# Side-chain changes in an antibody Fv directed at a bacterial ArsR family regulator

The site on this bacterial DNA-binding transcriptional regulator of the ArsR family posed a problem of mixed chemistry. Its largely helical surface interspersed small nonpolar patches with acidic and basic side chains, so an antibody Fv had to cover the former without leaving the latter buried and unpaired. All structures and binding effects described here came from computation, and none was observed experimentally.

Target sequence: MKSSLDAIFSALSDPTRRAILGRLAHGKATVAELADPFELSQPAISKHLKVLEQAGLIRSGREATSRPRELEPDALKKISDWIGDYRRFWDQSFDRLDGYLSKVQGYEDDKSGD

Starting Fv: VH: QVQLQESGPGLVKPSETLSLTCTVSGFSISDNTLHWVRQAPGKGLEWLGVIIKGRLPLYNTPFTSRLTISVDTSKNQFSLKLSSVTAADTAVYYCARSNYDTFDHWGQGTLVTVSS VL: EIVLTQSPDFQSVTPKEKVTITCRASQSVYKLLHWYQQKPDQSPKLLIKHASQLVSGIPSRFSGSGSGTDFTLTINSLEAEDAATYYCQQIFFMPLTFGQGTKLEIK

This is the structural model for those sequences.
Amino acid sequence: MKSSLDAIFSALSDPTRRAILGRLAHGKATVAELADPFELSQPAISKHLKVLEQAGLIRSGREATSRPRELEPDALKKISDWIGDYRRFWDQSFDRLDGYLSKVQGYEDDKSGD
Amino acid sequence: QVQLQESGPGLVKPSETLSLTCTVSGFSISDNTLHWVRQAPGKGLEWLGVIIKGRLPLYNTPFTSRLTISVDTSKNQFSLKLSSVTAADTAVYYCARSNYDTFDHWGQGTLVTVSS
Amino acid sequence: EIVLTQSPDFQSVTPKEKVTITCRASQSVYKLLHWYQQKPDQSPKLLIKHASQLVSGIPSRFSGSGSGTDFTLTINSLEAEDAATYYCQQIFFMPLTFGQGTKLEIK
């Protein structure tokens, strides 16, 4: 299932879901393995995991009798790409200085970020 | 059973590439999460990076330009290459397996000295 | 990066006494914190997982507590073999980080 960007941001608007996702970024975990360290009941963890899974941010696996969850990197790439479109806003401070020096030397229009 | 063993040269010259191999047994790299950790003499533990299920390497930020973690599943090995080394890279290097979020098995460690 | 600050850096202790080591995180790590013991020339050994869960095979004189930013490792009746360096590790968010270590020596 392909997630929409809206679904991804909605899933990540909750600080607990962001924390759970941070933990899953470096290793899989079952509902039981997340419940204790996050100080939440297994039904509460399961509800958070369902929201993350429906947004495509995690997937379920199988290991014998357990269903560990793990990060789905393709969904994070969508966020990274969207934020990447806006990184030029922050990079303008250095590009503006470089562009100024270029304009003084050669009267160039705009060379920043490209 | 489950074992990890580091190997590689104990001495590396500055500006060269440090290259280590961890040979594993008792488990499949493609089903597991494996880490590199180092410890400079008399200092604490420093996490270098991880490779998840033999596919996804993630590196500690200071090392992203110098560090490569790779896998050879046919040999049950995963490797570390750290380029452009200096004396600050002198350390005992450990490979370790994590089971979910605990480092449950460690290699014995191998000292690498960077010396001119 | 989440910084873990241990206290004290070093402690000389008498056998049979209670020892307390603290670890403070620069931001909440929930209970996603482990404690390791490292003896000279050995790899680290896991003692406590998830702040307070004693690992199988570890003596019951070891215990852990805390959540959020403040964590404590306790050795209730110190034995000679407990002379070692102790590290906390957070496993909440990458990069994974360790405290700077607490070295215990026997008087």
């Amino acid at each position: 299932m392909k997630s929409s960007l809206d679904a991804i941001f909605s899933a990540l608007s909750d600080p607990t879901r962001r924390a759970i996702l941070g933990r899953l970024a470096h290793g899989k975990a079952t509902v039981a393995e997340l419940a204790d360290p996050f100080e939440l009941s297994q039904p509460a963890i399961s509800k958070h995991l369902k929201v993350l899974e429906q947004a495509g941010l995690i997937r379920s696996g199988r290991e014998a009798t357990s269903r560990p969850r793990e990060l789905e990197p393709d969904a994070l790439k969508k966020i990274s790409d969207w934020i990447g479109d806006y990184r030029r806003f922050w990079d303008q401070s250095f590009d503006r200085l470089d562009g100024y020096l270029s304009k003084v030397q050669g009267y160039e229009d705009d060379k920043s970020g490209d | 059973q489950v074992q990890l063993q580091e190997s590689g040269p104990g001495l590396v010259k500055p500006s060269e590439t440090l290259s280590l191999t961890c040979t594993v047994s008792g488990f499949s790299i493609s089903d597991n999460t494996l880490h590199w950790v180092r410890q400079a003499p008399g200092k604490g533990l420093e996490w270098l990076g991880v490779i998840i299920k033999g596919r996804l390497p993630l590196y500690n930020t200071p090392f992203t330009s110098r560090l490569t973690i790779s896998v050879d599943t046919s040999k049950n090995q995963f490797s570390l290459k750290l380029s452009s080394v200096t004396a600050a890279d002198t350390a005992v290097y450990y490979c370790a397996r994590s089971n979910y979020d605990t480092f449950d098995h460690w290699g014995q460690g191998t000292l690498v000295t960077v010396s001119s | 990066e989440i910084v873990l600050t241990q206290s004290p850096d070093f402690q000389s202790v008498t056998p049979k006494e209670k020892v307390t080591i603290t670890c403070r995180a620069s931001q909440s790590v929930y209970k996603l914190l482990h404690w390791y013991q490292q003896k000279p020339d050995q790899s680290p050994k896991l003692l406590i997982k998830h702040a307070s869960q004693l690992v199988s095979g570890i003596p019951s004189r070891f215990s852990g507590s805390g959540s959020g930013t403040d964590f404590t490792l306790t050795i209730n009746s110190l034995e000679a073999e407990d002379a070692a360096t102790y590290y906390c590790q957070q496993i909440f968010f990458m990069p994974l980080t360790f405290g700077q270590g607490t070295k215990l020596e026997i008087k």

Residues were numbered sequentially along each chain, without an antibody numbering scheme. Binder residues carry the prefix VH or VL, and residues without a prefix belong to the target.

In the starting complex, CDR-L1 lay against Pro37 and Phe38, CDR-L3 ran along the stretch from Ala19 to His26, and VH Lys53 and VH Asp101 formed salt bridges with Glu70 and Arg23, respectively. Each variant was built on the best design so far, called the incumbent, and compared with it.

## 1. VL M94F

The VL M94F variant underperformed the starting design in silico and was set aside. In CDR-L3, VL Met94 had rested against Ala25 and His26, whereas the variant could not be placed reliably on the target. A rigid ring may have fitted poorly where a flexible chain could adapt.

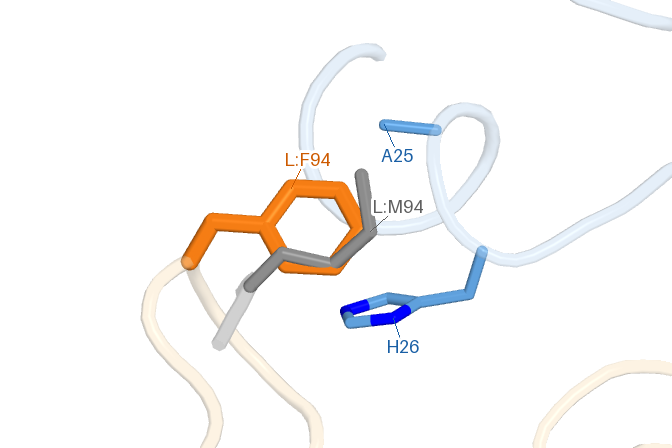
VL M94F is shown with the old side chain in gray, the new one in orange, and target residues Ala25 and His26 in blue. Each close-up shows one of several predicted models, with close polar atoms joined by dashes; the text counts only contacts that most of the models share.

## 2. VH D101Y

With VH D101Y, the Fv was predicted to bind more weakly, and the starting design stayed. The change removed the CDR-H3 carboxylate that had paired with Arg23, and no dependable binding geometry emerged. Loss of charge complementarity was a plausible cause, although tyrosine also added bulk.

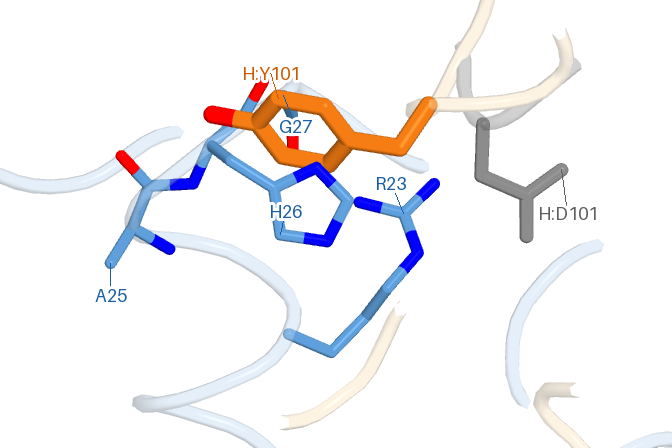
VH D101Y is overlaid on the earlier design's pose, near Arg23, Ala25, His26 and Gly27.

## 3. VL L96V

VL L96V was superior by the score and became the incumbent. The leucine in CDR-L3 had touched His26, while the shorter valine made no lasting target contact. Elsewhere, VH Thr33 gained a hydrogen bond to the Ala25 backbone, VH Ile52 met Leu71, and VH Lys53 bonded to the Leu71 backbone. VH Tyr100 lost its contacts with Lys28, Ala29 and Glu63. The smaller side chain may therefore have acted indirectly, letting VH settle differently against the target.

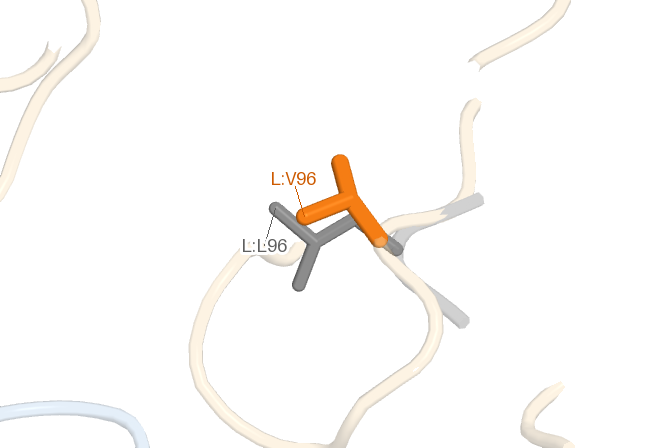
VL L96V is shown with the old binder laid onto the new pose and no target residue near enough to draw.

## 4. VL Q53R

The VL Q53R change left predicted binding essentially unaltered and was not adopted. In CDR-L2, VL Gln53 had only grazed Asp36, and the arginine found no steady partner. Placing a positive charge near an acid was not enough to produce a salt bridge.

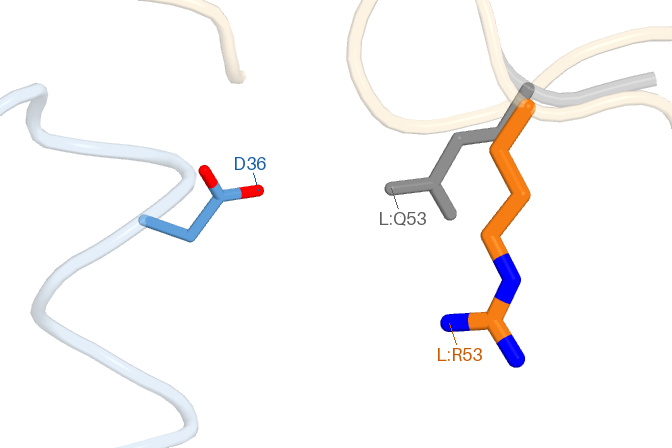
VL Q53R is shown beside Asp36.

## 5. VH K53P

VH K53P was predicted to bind far more weakly and was discarded. Despite lying near the like charge of Arg59, this CDR-H2 lysine had paired with Glu70, bonded to the Leu71 backbone and leaned on Pro73. The variant had no credible docked arrangement. Proline lacks both the reach and the charge of lysine, and it may also have distorted the loop.

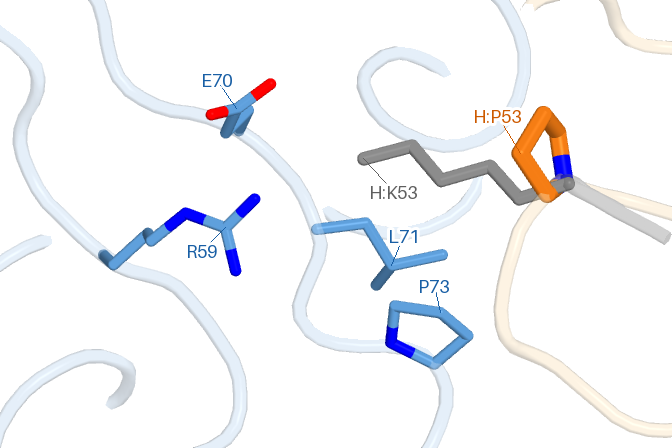
VH K53P is superimposed on the earlier design's pose, with Arg59, Glu70, Leu71 and Pro73.

## 6. VL K31H

The variant carrying VL K31H was greatly inferior by the score, so the incumbent stood. In CDR-L1, VL Lys31 had lain along Pro37 and Glu39 and shared a main-chain hydrogen bond with Pro37. With histidine, the placement of the Fv became uncertain. A shorter, mostly neutral ring probably suited this acidic edge less well.

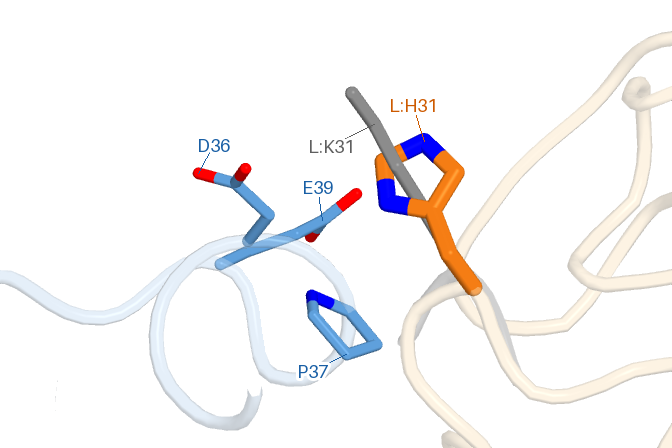
VL K31H is shown with Asp36, Pro37 and Glu39.

## 7. VL I91L

VL I91L underperformed in silico and was not kept. Both isomers contacted His26 from CDR-L3, but the hydrogen bond from the binder's backbone to that residue disappeared with leucine. VL Lys31 also lost its packing against Pro37, while VL Phe92 reached Phe38. Moving the side-chain branch may have shifted the loop enough to break the bond.

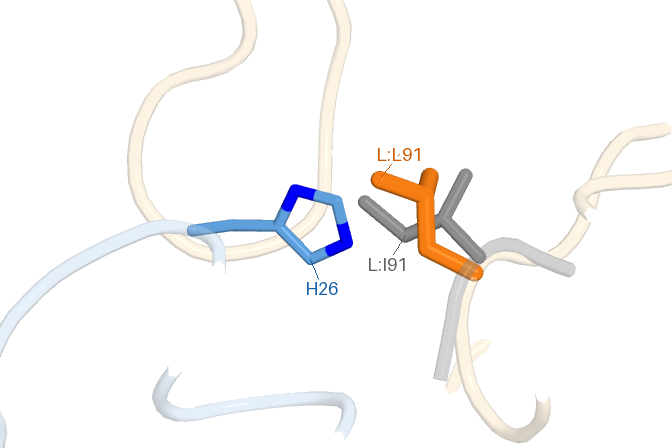
VL I91L is shown next to His26.

## 8. VH Y100K

With VH Y100K, the Fv was predicted to bind more tightly, and the change was carried forward. The lysine preserved the hydrogen bonds from the CDR-H3 backbone to Arg23 and His26 and added a salt bridge with Glu33. VH Thr64 also gained a hydrogen bond to Arg87. The new charge pair probably helped outweigh the packing lost between VH Asp101 and Arg23 and between VL Lys31 and Pro37.

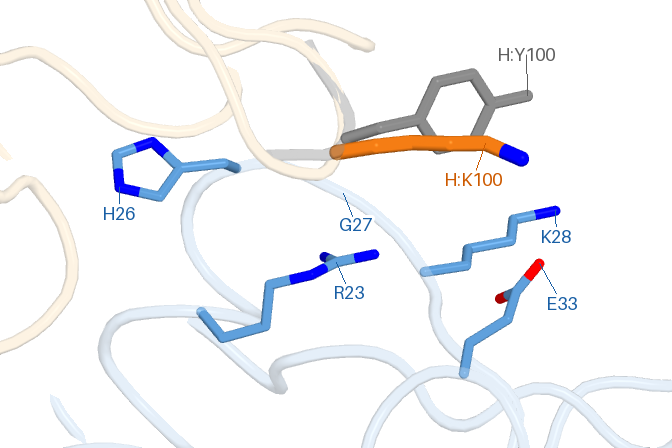
VH Y100K is shown among Arg23, His26, Gly27, Lys28 and Glu33.

## 9. VH R55Q

VH R55Q proved inferior by the score and was dropped. The CDR-H2 arginine had formed a salt bridge with Asp74, whereas glutamine rested on neighboring Pro73. A neutral contact apparently did not compensate for the lost charge pair.

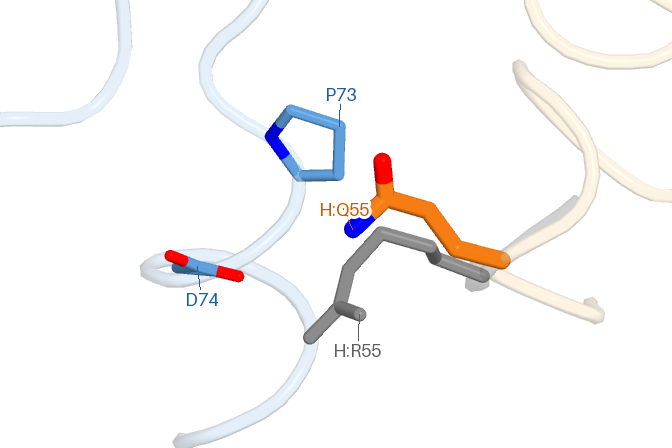
VH R55Q is shown with Pro73 and Asp74.

## 10. VH T33V

For VH T33V, weaker binding was predicted, and threonine was retained. Valine, similar in size, contacted Ala25 and His26 from CDR-H1 but had no hydroxyl to bond to the Ala25 backbone. Nearby hydrogen bonds rearranged: VH Ser98 switched to the backbone of His26, and the main chain of VH Lys100 traded His26 for Gly27. The bond between VH Thr64 and Arg87 also vanished. The hydroxyl seemed to be worth more than added nonpolar contact.

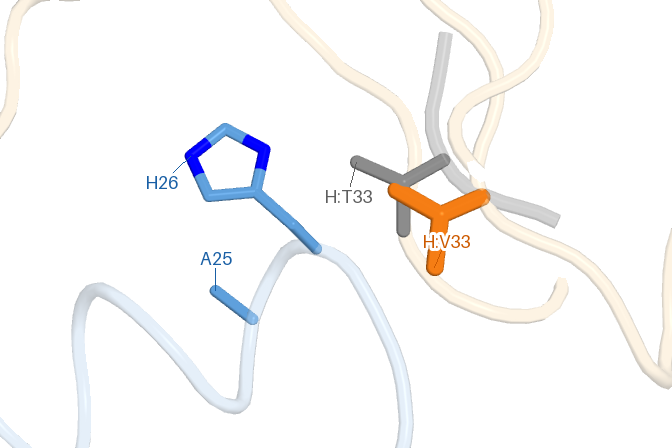
VH T33V is shown against Ala25 and His26.

## 11. VH H35E, VH D101S, VL Y30F and VL F92E

A variant combining VH H35E, VH D101S, VL Y30F and VL F92E underperformed severely in silico and was rejected. In the incumbent, VH His35 and VH Asp101 had made only marginal contact with His26 and Arg23, respectively. VL Tyr30 had met Phe38, and VL Phe92 had covered Arg23 and His26. No trustworthy complex was obtained for the variant. Burying new carboxylates near His26 may have been costly, but no single change could be blamed.

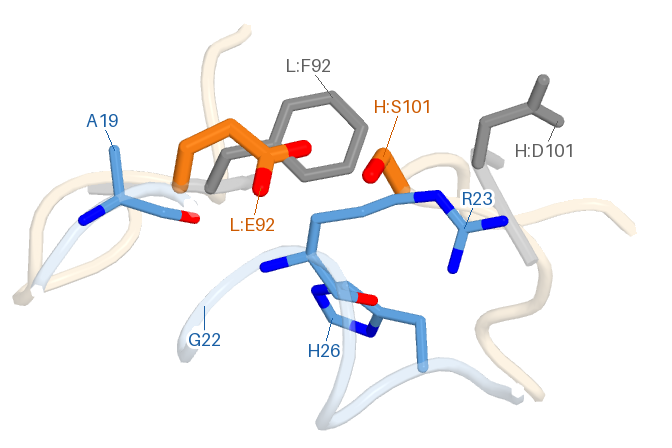
VL F92E and VH D101S are overlaid on the earlier design's pose, with Ala19, Gly22, Arg23 and His26.

## 12. VH S98H, VL Y30R, VL L32W and VL H50L

Together, VH S98H, VL Y30R, VL L32W and VL H50L gave much weaker predicted binding, and none was kept. VH Ser98 had hydrogen-bonded to His26, while the three VL residues had enclosed Pro37 and Phe38. The variant's orientation on the target was unresolved. Crowding by tryptophan or histidine was one possible explanation, though the changes were not tested separately.

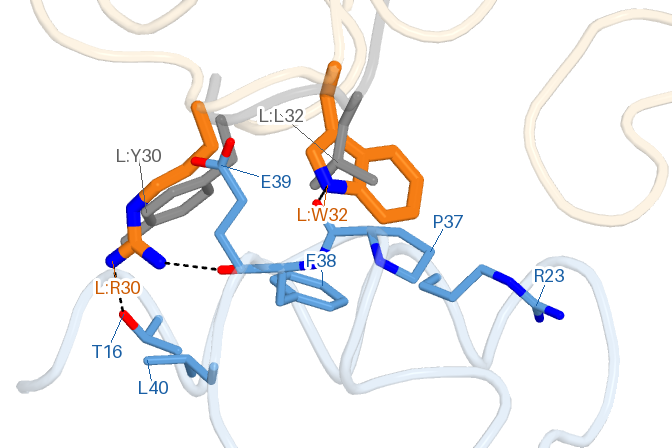
VL Y30R and VL L32W are shown with target residues including Arg23, Pro37, Phe38 and Glu39.

## 13. VH G54A, VH S98N, VL Y30K and VL F92L

The combination of VH G54A, VH S98N, VL Y30K and VL F92L outperformed the incumbent in silico and replaced it. VH Asn98 kept the hydrogen bond to His26, VL Lys30 kept the contact with Phe38, and VH Ala54, like the glycine before it, had no steady partner. VL Leu92 lay against Ala19 and Phe38 instead of Arg23 and His26.

VH Asp101 regained its salt bridge with Arg23, and VH Thr33 shifted its packing from Ala25 to His26. Hydrogen bonds from VH Thr64 to Arg87 and from VH Lys100 to His26 were lost. The restored charge pair and rearranged nonpolar contacts may both have helped, but the gain could be assigned only to the set.

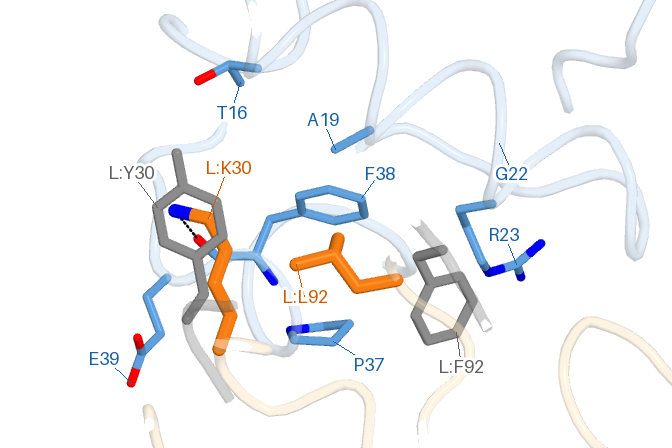
VL F92L and VL Y30K are shown with target residues including Ala19, Arg23, Pro37 and Phe38.

## 14. VH T33W, VH I52W, VL L32M and VL I91H

With VH T33W, VH I52W, VL L32M and VL I91H, the Fv was far inferior by the score, and the incumbent remained. VH Thr33 had bonded to the Ala25 backbone, and VH Ile52 had touched Ala25 and Leu71. VL Leu32 had met Arg23, Pro37 and Phe38, and VL Ile91 had adjoined His26. The variant could not be positioned with confidence. Two tryptophans may have overfilled the space around Ala25, although individual effects remained unknown.

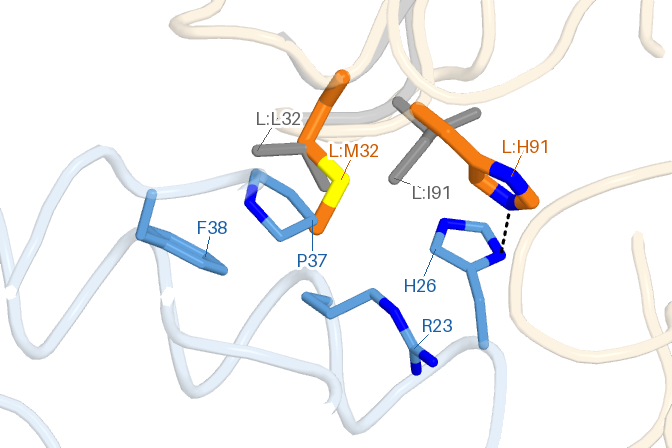
VL L32M and VL I91H are shown with Arg23, His26, Pro37 and Phe38.

## 15. VH L56I

VH L56I performed about as well as the incumbent in silico and did not displace it. Either isomer in CDR-H2 covered Pro73 and Leu76, although VH Ile52 lost contact with Leu71 in the variant. This nonpolar patch appeared to tolerate altered branching.

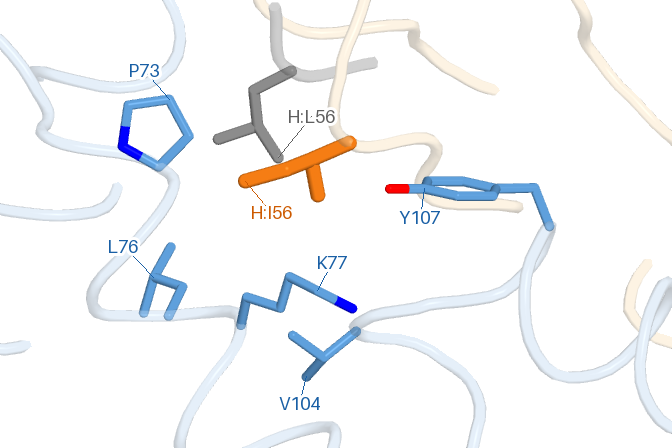
VH L56I is shown with Pro73, Leu76, Lys77, Val104 and Tyr107.

## 16. VL K31W

The VL K31W variant was predicted to bind much more weakly and was abandoned. In this incumbent, VL Lys31 formed a salt bridge with Asp36 in addition to its contacts with Pro37 and Glu39. Tryptophan yielded no well-defined complex. As with histidine, a ring seemed a poor substitute for a flexible, positively charged chain.

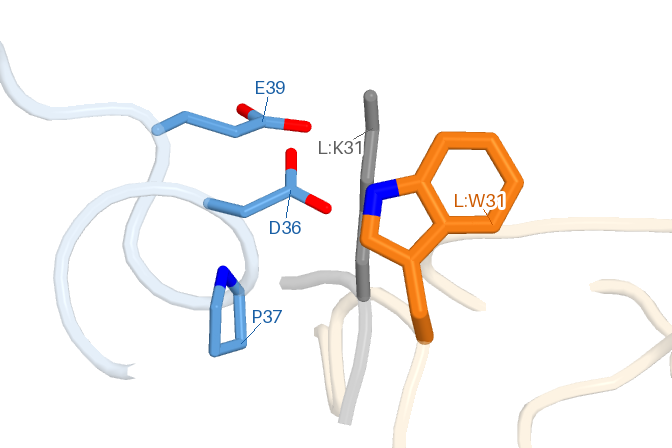
VL K31W is shown beside Asp36, Pro37 and Glu39.

## 17. VL K31N

VL K31N underperformed by a wide margin in silico, so lysine stayed. Asparagine still touched Pro37 but lost the main-chain hydrogen bond, the Asp36 salt bridge and the Glu39 contact. VL Leu32 also parted from Arg23. Because a small polar residue fared badly, as both rings had, the likelier common cause was the loss of lysine's reach and charge rather than excess bulk.

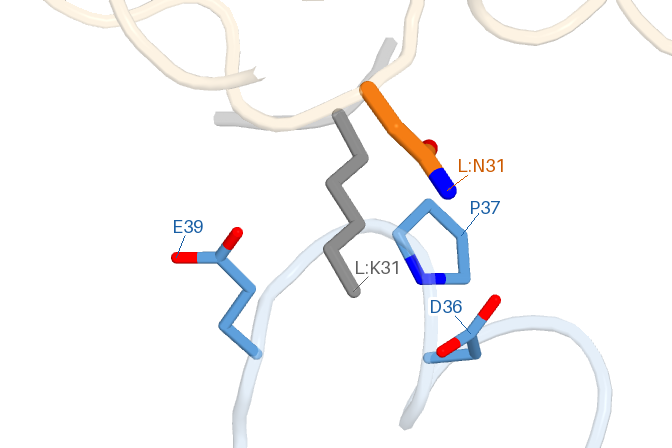
VL K31N is shown near Asp36, Pro37 and Glu39.

## The final design and what the predictions favored

The best design was variant 13, which carried VH G54A, S98N and Y100K together with VL Y30K, F92L and L96V. It was far superior to the starting Fv by the score, and its interface was predicted with moderate confidence.

Final Fv: VH: QVQLQESGPGLVKPSETLSLTCTVSGFSISDNTLHWVRQAPGKGLEWLGVIIKARLPLYNTPFTSRLTISVDTSKNQFSLKLSSVTAADTAVYYCARNNKDTFDHWGQGTLVTVSS VL: EIVLTQSPDFQSVTPKEKVTITCRASQSVKKLLHWYQQKPDQSPKLLIKHASQLVSGIPSRFSGSGSGTDFTLTINSLEAEDAATYYCQQILFMPVTFGQGTKLEIK

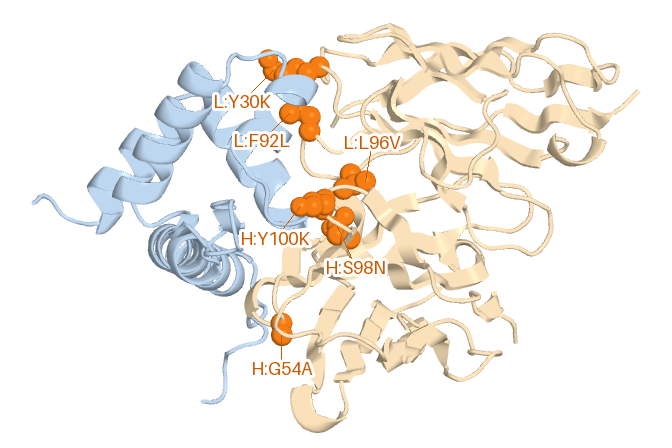
The whole final complex is shown with the target in pale blue, the binder in pale orange, and side chains that differ from the start as orange spheres.

The predictions favored a binder that surrounded a modest nonpolar center with complementary charges. Long, basic side chains met the target's acids: VL Lys31 with Asp36, VH Lys53 with Glu70, VH Arg55 with Asp74, and VH Lys100 with Glu33. VH Asp101 supplied the opposite charge for Arg23. Around Ala25 and His26, the models favored compact hydrogen-bonding residues, VH Thr33 and VH Asn98, beside the nonpolar VL Ile91 and VL Met94, with the smaller valine preferred at VL position 96. VL Leu32 and VL Leu92 covered the Phe38 patch, while either leucine or isoleucine at VH position 56 served Pro73 and Leu76.

The predictions argued against removing paired charges, above all those of VL Lys31 and VH Lys53, and against giving up the hydroxyl of VH Thr33 or the branching of VL Ile91. Every variant that introduced an aromatic ring in place of a nonaromatic contact residue also underperformed in silico, whether that change came alone or with others.